# A Nanobody Against an FkbM Methyltransferase Domain

A tryptophan, with its broad indole ring, marks one helix of a bacterial FkbM methyltransferase domain-containing protein. The surface around it, a mixture of hydrophobic and charged side chains, was the target for a nanobody. All structures and outcomes here were computed by a prediction model, and none was measured in an assay.

Target sequence: MTIDAYLAGERIAATRVRFVKIDVEGFEFEVIRGMPLVLEARPLVVTEFSPVYMRRSGVDPAGFLWFFGSRGYRPYRIRHRALTRVEPRELEVSVTNENVFWKE

Starting nanobody: DVQLVESGGGSVQAGGSLRLSCAASGKTSSIIVLGWFRQAPGKEREGVAAGNVRRGNTYYADSVKGRFTVSLDNAENTVYLQMNSLKPEDTALYYCAAEVAVPAGGRSNSFYDYWGQGTQVTVSS

Computed backbone of the complex, before any changes:
């Protein structure tokens, strides 16, 4: 059951979702594909991002970044206790695992 | 289900222009994003431009920004790609793709649920 289908079944408006943290240890692709209506409401979204683990799972890191970008999201990371914009290209070539904060 | 049919491809000299069209049919009210991807021989498929049919915002790959413009005709369920100042490196098979609210069928590794068959764009020197 997708998140969008769950909210519809419970008659909860997707616009009421303001914050999404996805902590599913490499299954972020599966989860975000199930919430396109929630994402249209532009909540703050937090995902893990690791190109190495994504490729092992058959998920293209560039495609993952495009998914958010094409919806108007920009990626941020925490540096010195503040959200700092990061370029998608820098994330795409990273060899580390980090939390990415997606916002408009 | 959603069906996507691209048109407008062809051959053009460098510096020229082409306009691609993608007509959507079927359960088009479920469409959230219509986008353009391309794949050159020996390369991976890459995103080119996208339009969000609900919010109206557009998004472009850096390589085409300023040269390509995506536009949406929601009444006709059609997305266009105006390609100006074309370069040989723009040569590729161009695909229209759609993301929908409730996709039919099983999951895939693609972030878009429906794809057209593609239209060839060839830019010669």
């Amino acid at each position: 059951m997708t998140i969008d289908a769950y909210l519809a079944g419970e008659r909860i408006a997707a616009t009421r979702v303001r914050f999404v943290k996805i902590d599913v240890e490499g299954f972020e692709f599966e989860v975000i594909r199930g919430m396109p209506l929630v994402l249209e409401a532009r909540p703050l979204v937090v995902t893990e991002f690791s190109p190495v683990y994504m490729r092992r799972s058959g998920v293209d890191p560039a495609g993952f970044l495009w998914f958010f970008g094409s919806r108007g999201y920009r990626p941020y990371r925490i540096r010195h206790r503040a959200l700092t914009r990061v370029e998608p290209r820098e994330l795409e070539v990273s060899v580390t695992n980090e939390n990415v904060f997606w916002k408009e | 289900d959603v069906q996507l049919v691209e048109s407008g491809g062809g051959s053009v000299q460098a510096g020229g222009s082409l306009r691609l069209s993608c007509a959507a049919s079927g359960k088009t009210s479920s469409i959230i994003v219509l986008g353009w991807f391309r794949q050159a021989p020996g390369k991976e498929r890459e995103g080119v431009a996208a339009g969000n049919v609900r919010r109206g915002n557009t998004y472009y790959a850096d390589s085409v920004k300023g040269r390509f413009t995506v536009s949406l005709d929601n009444a006709e369920n059609t997305v266009y790609l105006q390609m100006n100042s074309l370069k040989p490196e723009d040569t590729a098979l161009y695909y229209c793709a759609a993301e929908v609210a409730v996709p039919a069928g099983g999951r895939s590794n693609s972030f878009y649920d429906y794809w057209g068959q593609g239209t060839q764009v060839t830019v010669s020197s």

Numbering runs sequentially along each chain rather than following an antibody scheme. Residues belong to the nanobody unless identified as the target's.

## CDR2 and the aromatic patch

The first variant, p.Asn52Ser with p.Phe111Lys, was predicted to be affinity-neutral, so the starting design remained the running best. Asn52 in CDR2 had hydrogen-bonded to target Glu40, and the shorter serine lost that bond. Phe111 in CDR3 had rested against target Phe29, Gly63 and Phe67, whereas lysine only grazed the surface. The contacts did not explain why these losses were tolerated.

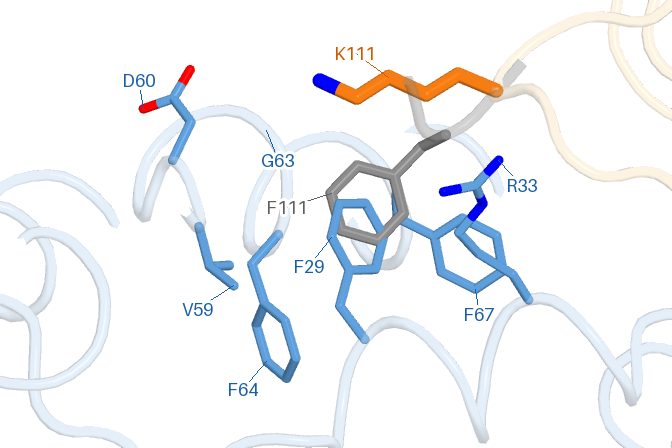
The p.Phe111Lys site, with the old side chain gray, the new one orange and target residues, including Phe29, Gly63 and Phe67, blue. Only one of the repeated predictions is pictured each time, with dashes for its possible hydrogen bonds; only those that persist from model to model count as bonds in the text.

It seemed that p.Asn52Lys with p.Arg55Asn left predicted affinity lower. Arg55, also in CDR2, had bonded to the backbone of target Glu40 and formed a salt bridge with target Glu104. Asparagine lacks that reach and charge, but the variant could not be placed reliably, so the cause stayed uncertain.

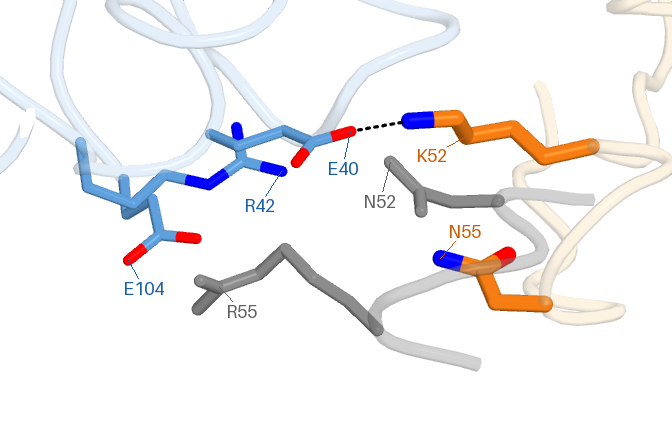
The p.Asn52Lys and p.Arg55Asn substitutions beside target Glu40, Arg42 and Glu104.

## CDR3 and the amino-terminal helix

Introducing p.Val102Tyr and p.Gly106Ser into CDR3 gave tighter predicted binding, and both were carried forward. Neither original residue had touched the target consistently. Tyr102 now lay against target Asp4, Ala5, Ala8 and Leu37, while Ser106 merely brushed target Arg33. The larger ring probably supplied the gain by spanning a gap that valine could not, although it was not tested alone.

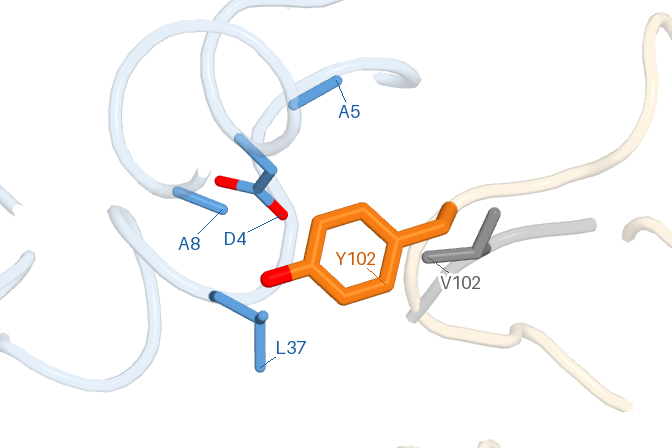
The p.Val102Tyr substitution with target Asp4, Ala5, Ala8 and Leu37.

## Around the tryptophan and the central arginine

Following p.Val33His, p.Ala50Val and p.Asn109Asp, the complex showed improved binding in the model, and this variant became the running best. His33 in CDR1 kept valine's contact with target Arg71. In CDR2, Val50 packed against target Trp66, which alanine had only skimmed. Asp109 in CDR3 gave up a hydrogen bond to the backbone of target Gly58 and sat loosely near target Phe29 and Arg33, while Phe111 lost some packing. Better cover of the indole and a favorable charge near the arginine were both plausible contributors.

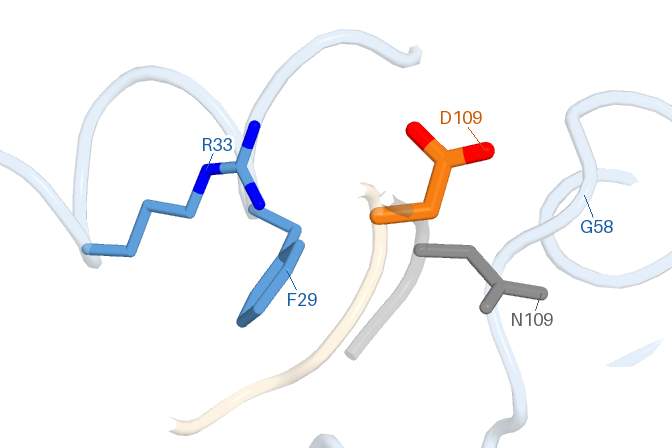
The p.Asn109Asp substitution with target Phe29, Arg33 and Gly58.

With p.Arg55Asn, p.Tyr59Asp and p.Ser108Tyr, the nanobody ranked far below the running best in predicted binding. Tyr59 in CDR2 had covered target Trp66, Gly69 and Ser70, but aspartate reached only the serine. Glycine leaves a flat spot on a helix that suits a ring better than a carboxylate. Backbone hydrogen bonds from position 55 to target Glu40 and from CDR3 position 108 to target Arg33 also vanished. A new salt bridge between Arg54 and target Glu40 evidently did not compensate.

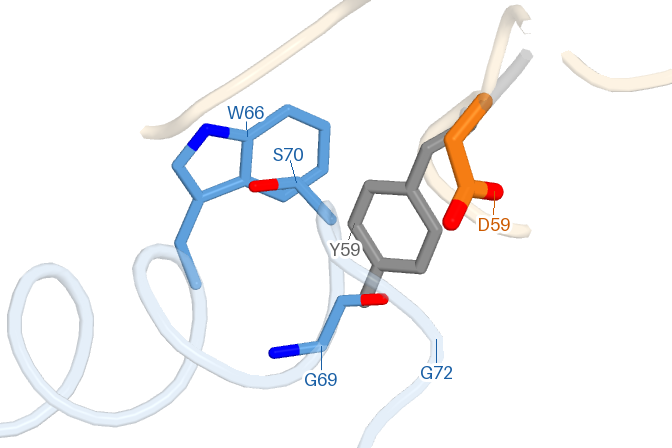
The p.Tyr59Asp substitution with target Trp66, Gly69 and Ser70.

The combination of p.Ile32Met, p.Tyr59Ser and p.Ser108Tyr was classed as affinity-reducing in the prediction. Met32 in CDR1 kept isoleucine's contact with target Pro36 but lost target Glu40. Ser59 bonded to the backbone of target Ser70 yet no longer covered the tryptophan. Tyr108 leaned on target Arg33 without the earlier backbone bond. The new polar contact apparently could not repay these losses.

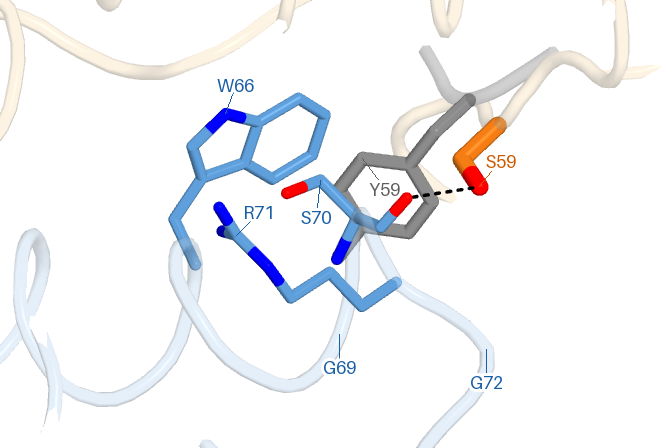
The p.Tyr59Ser substitution with target Trp66, Gly69, Ser70 and Arg71.

Together, p.Tyr102Asn, p.Asp109Met and p.Tyr112His appeared to lower predicted affinity. Asn102 retained only a faint touch on the target's amino terminus. Positions 109 and 112, both in CDR3, made marginal contacts before and after. Ala101 also slipped off target Leu37, and Ser108 lost its bond to target Arg33. Removing the ring at 102 may have loosened the surrounding loop.

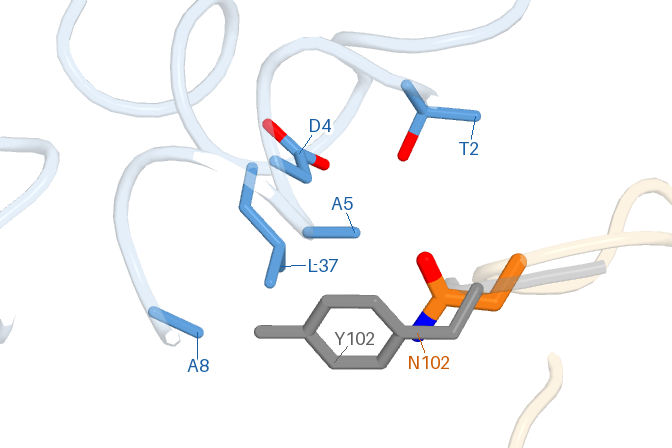
The p.Tyr102Asn substitution with target Thr2, Asp4, Ala5, Ala8 and Leu37.

When p.Arg55Tyr, p.Tyr59Asp and p.Ser110Asp were introduced, predicted binding became far looser. No dependable pose emerged. Ser110 in CDR3 had scarcely met the target, so suspicion fell on CDR2, where Arg55 had bonded to the backbone of target Glu40 and Tyr59 had covered target Trp66.

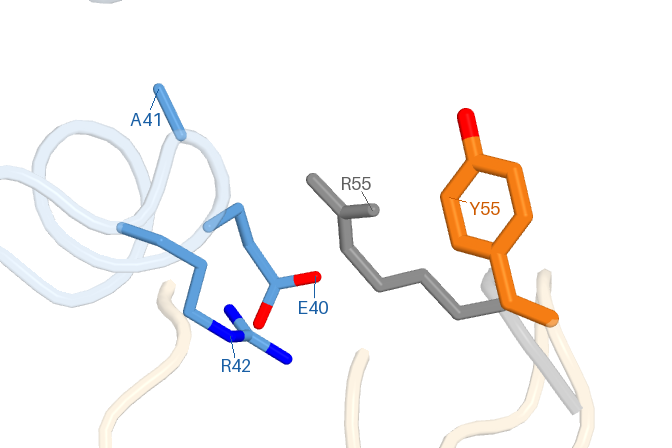
The p.Arg55Tyr substitution near target Glu40, Ala41 and Arg42, with the variant superimposed on the earlier design's pose.

## CDR1, CDR3 and the proline–glutamate surface

After p.Ile32Tyr, p.Ala101Leu and p.Ser108Pro, the modelled complex showed improved binding, and all three entered the running best. Ile32 had packed against target Pro36 and Glu40. Tyrosine added a hydrogen bond to the glutamate and extended to target Arg71. Leu101 took over target Pro36, a nonpolar partner suited to its branched chain, where alanine had met target Leu37. Pro108 made no lasting contact, though it may have stiffened CDR3.

The partners of target Glu40 also changed: Arg54 gained a salt bridge, while Asn52 and Arg55 lost their hydrogen bonds. The benefit therefore seemed to come from a rearranged interface.

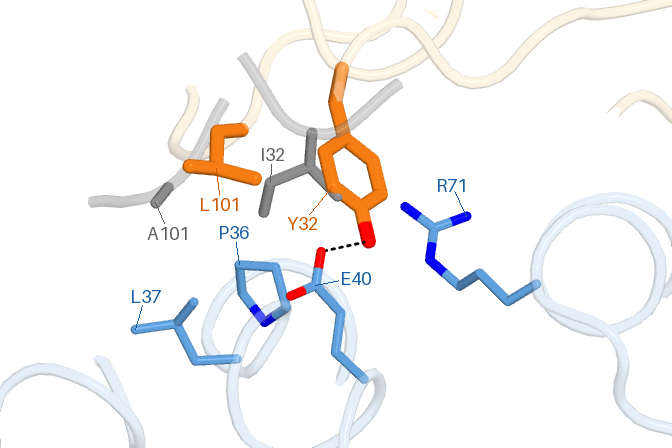
The p.Ile32Tyr and p.Ala101Leu substitutions with target Pro36, Leu37, Glu40 and Arg71.

Carrying p.Tyr32Ile, p.Leu101Ala and p.Arg107Asn, the nanobody was predicted to rank below the running best. The two reversions restored the older contacts, with Ile32 on target Pro36 and Ala101 on target Leu37, and the hydrogen bond from Tyr32 and the salt bridge from Arg54 were lost. In CDR3, Arg107 had formed a salt bridge with target Glu30, packed on target Phe29 and bonded to the backbone of target Gly26. Asparagine offered only a backbone bond to target Arg33. The result was consistent with a preference for the larger pair at 32 and 101, without isolating it.

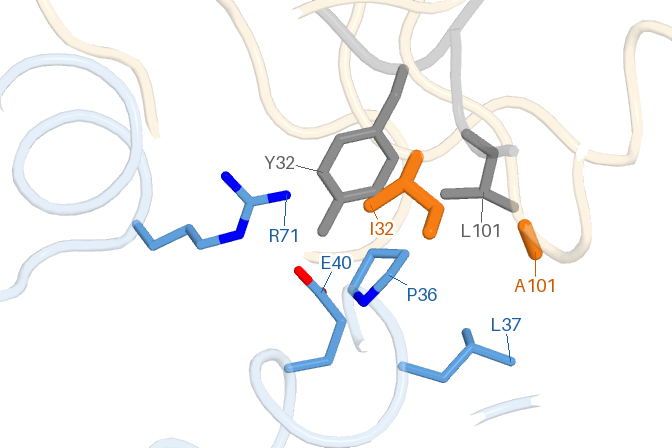
The p.Tyr32Ile and p.Leu101Ala substitutions with target Pro36, Leu37, Glu40 and Arg71.

## CDR2 and CDR3 along the two main helices

The pair p.Tyr59Lys and p.Val100Ile was classed by prediction as strongly affinity-reducing. The model found no convincing arrangement for the complex. Val100 in CDR3 had bonded to target Arg33 through its backbone, which isoleucine could in principle also do. Exchanging the flat ring beside target Trp66 for a flexible cation was the likelier cause.

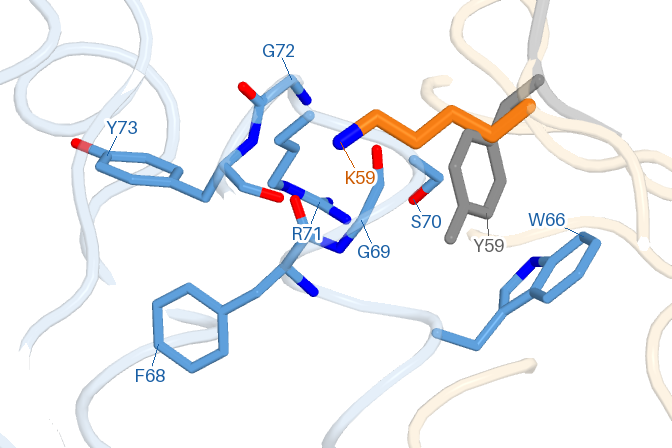
The p.Tyr59Lys substitution near target Trp66, Gly69 and Ser70, with the variant superimposed on the earlier design's pose.

It appeared that p.Asn57Leu with p.Arg107Asn left predicted affinity about where it was, and neither was kept. Position 57 in CDR2 remained peripheral. Asn107 lost all of arginine's contacts, including the salt bridge to target Glu30, while Arg55 gained packing on target Glu40. Unless such changes compensated, that bridge mattered little, which pointed to the reversions at 32 and 101 as the cause of the earlier decline.

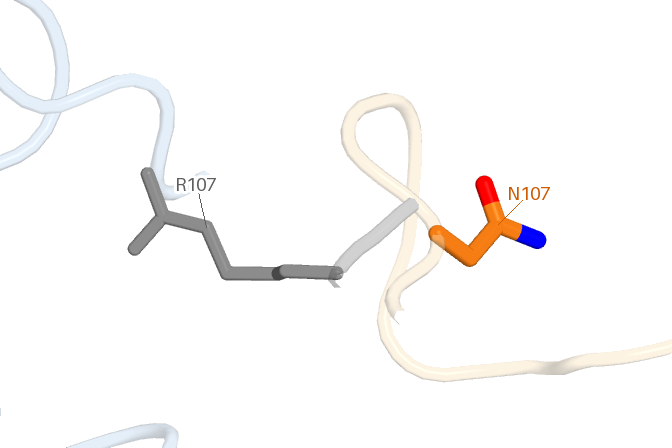
The p.Arg107Asn site, with the old binder superimposed on the new pose and no target residue near enough to draw.

Introducing p.Tyr32Phe, p.Tyr59Leu and p.Tyr102Phe produced much looser predicted binding. The variant had no trustworthy pose. Phenylalanine kept the rings at 32 and 102 but lacked the hydroxyls suited to their hydrogen bonds with target Glu40 and Asp4, respectively. Leucine kept position 59 hydrophobic but removed its flat face. Hydrophobicity alone seemed insufficient for at least one of these positions.

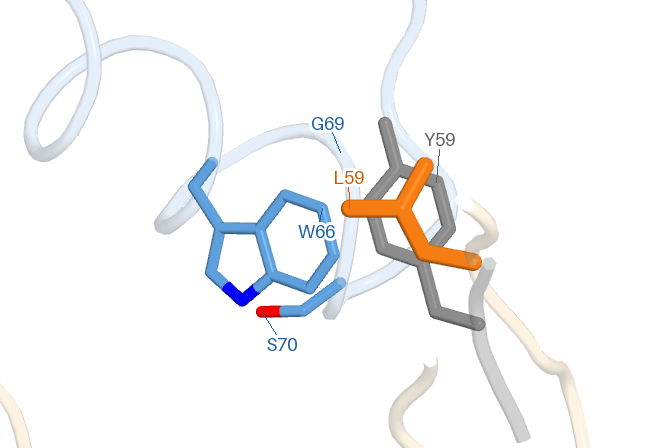
The p.Tyr59Leu substitution with target Trp66, Gly69 and Ser70.

Following p.Glu99Ala, p.Pro103Val and p.Tyr112His in CDR3, the complex showed severely impaired binding in the model. Glu99 had formed salt bridges with target Arg33 and Arg71, Pro103 had rested on target Arg33, and Tyr112 had both packed against and hydrogen-bonded to target Trp66. Removing the charge between two arginines was a plausible cause, but no reliable pose was available to distinguish the three effects.

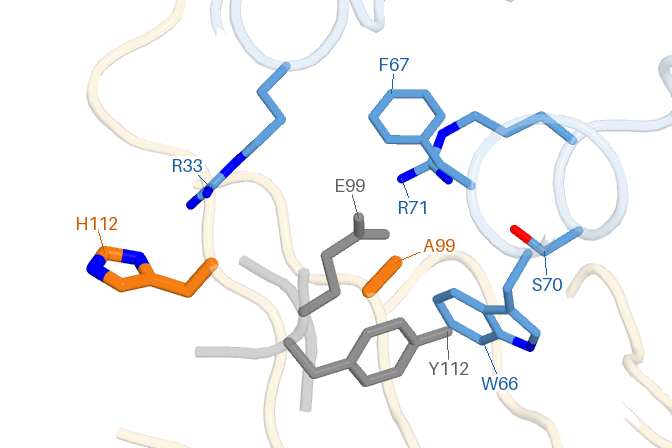
The p.Glu99Ala and p.Tyr112His substitutions with target Arg33, Trp66, Ser70 and Arg71.

With p.Val50Ala, p.Leu101Pro and p.Arg107Asn, the nanobody's predicted binding fell far below that of the running best. Ala50 still touched target Trp66, but Pro101 hardly reached target Pro36 and Asn107 only grazed target Phe29. Val100 lost its backbone bond to target Arg33, and Tyr32 shifted off target Arg71. Because Asn107 had been tolerated once, distortion of CDR3 by proline, perhaps with thinner packing at 50, was the more likely explanation.

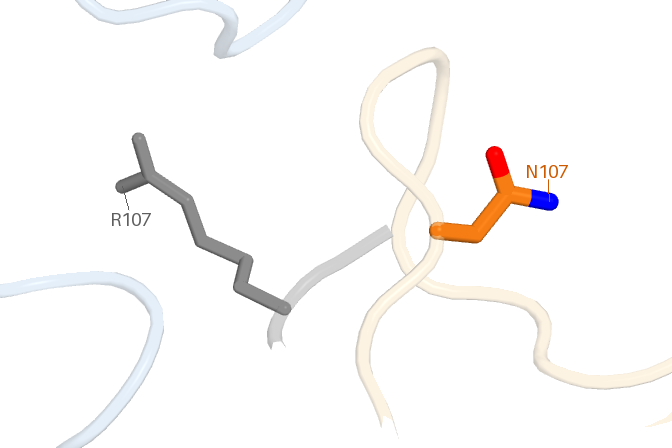
The p.Arg107Asn site in this variant, with the old binder superimposed on the new pose and no target residue within drawing range.

## CDR3 from the aromatic patch to the amino terminus

The variant with p.Tyr102Thr and p.Phe111Trp was computed to be affinity-reducing. Trp111 preserved phenylalanine's packing on target Phe29, Gly63, Phe64 and Phe67, although positions 111 and 100 both lost backbone bonds to target Arg33. Thr102 no longer reached target Asp4 or Pro36. The missing tyrosine fitted the earlier pattern, but a cost from the bulkier indole could not be excluded.

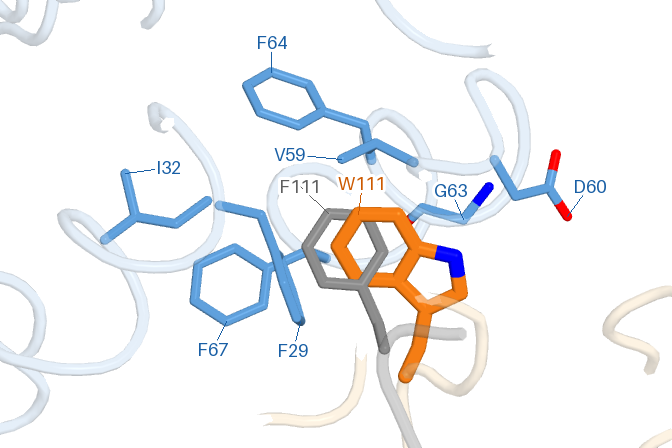
The p.Phe111Trp substitution with target Phe29, Gly63, Phe64 and Phe67.

The substitutions p.Asn57Ser, p.Val100Thr and p.Tyr102Lys seemed to leave predicted affinity far lower. None of the new residues held a stable contact. Lys102 did not pair with target Asp4 despite its complementary charge, and both Thr100 and Pro103 disengaged from target Arg33. This stretch of CDR3 appeared to depend on shape more than on charge.

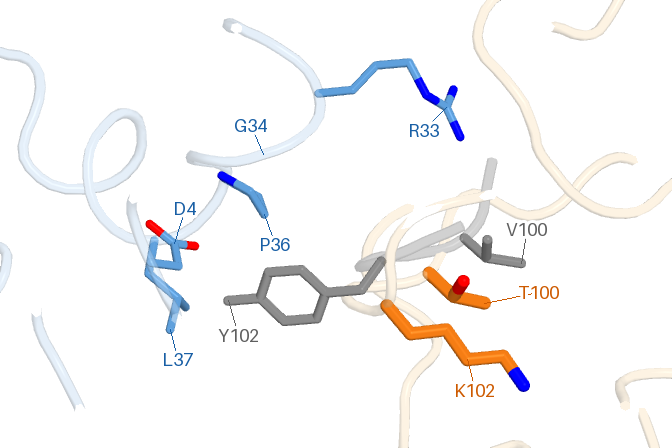
The p.Tyr102Lys and p.Val100Thr substitutions with target Asp4, Arg33, Pro36 and Leu37.

## The interface as a whole

The best design overall carried p.Ile32Tyr, p.Val33His, p.Ala50Val, p.Ala101Leu, p.Val102Tyr, p.Gly106Ser, p.Ser108Pro and p.Asn109Asp. Its predicted binding ranked far above the start, although the modelled interface was only moderately certain.

Final nanobody: DVQLVESGGGSVQAGGSLRLSCAASGKTSSIYHLGWFRQAPGKEREGVAVGNVRRGNTYYADSVKGRFTVSLDNAENTVYLQMNSLKPEDTALYYCAAEVLYPAGSRPDSFYDYWGQGTQVTVSS

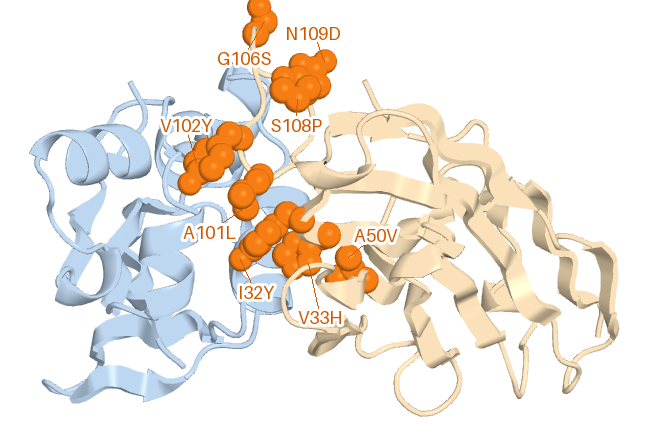
The final complex, with the target pale blue, the nanobody pale orange and side chains that differ from the start as orange spheres.

The predictions favored tyrosine at three positions: 59 against target Trp66 and Gly69, 102 against target Asp4 and Pro36, and 32 between target Glu40 and Arg71. Every variant that replaced one of them fared worse, though always in company with other substitutions. The favored design also set hydrophobic Val50 and aromatic Tyr112 against target Trp66, Leu101 against target Pro36, and acidic Glu99 and Asp113 around target Arg33. Phe111 occupied the aromatic patch, but it and Arg107 each proved replaceable in one variant.

The predictions argued against small, charged or aliphatic replacements for those tyrosines, against proline at 101, and against disturbing the residues from 99 to 103 that held CDR3 across target Arg33. More tentatively, they favored keeping Arg55. For this target, they pointed to rings that could both pack and hydrogen-bond, supported by acidic side chains facing its arginines.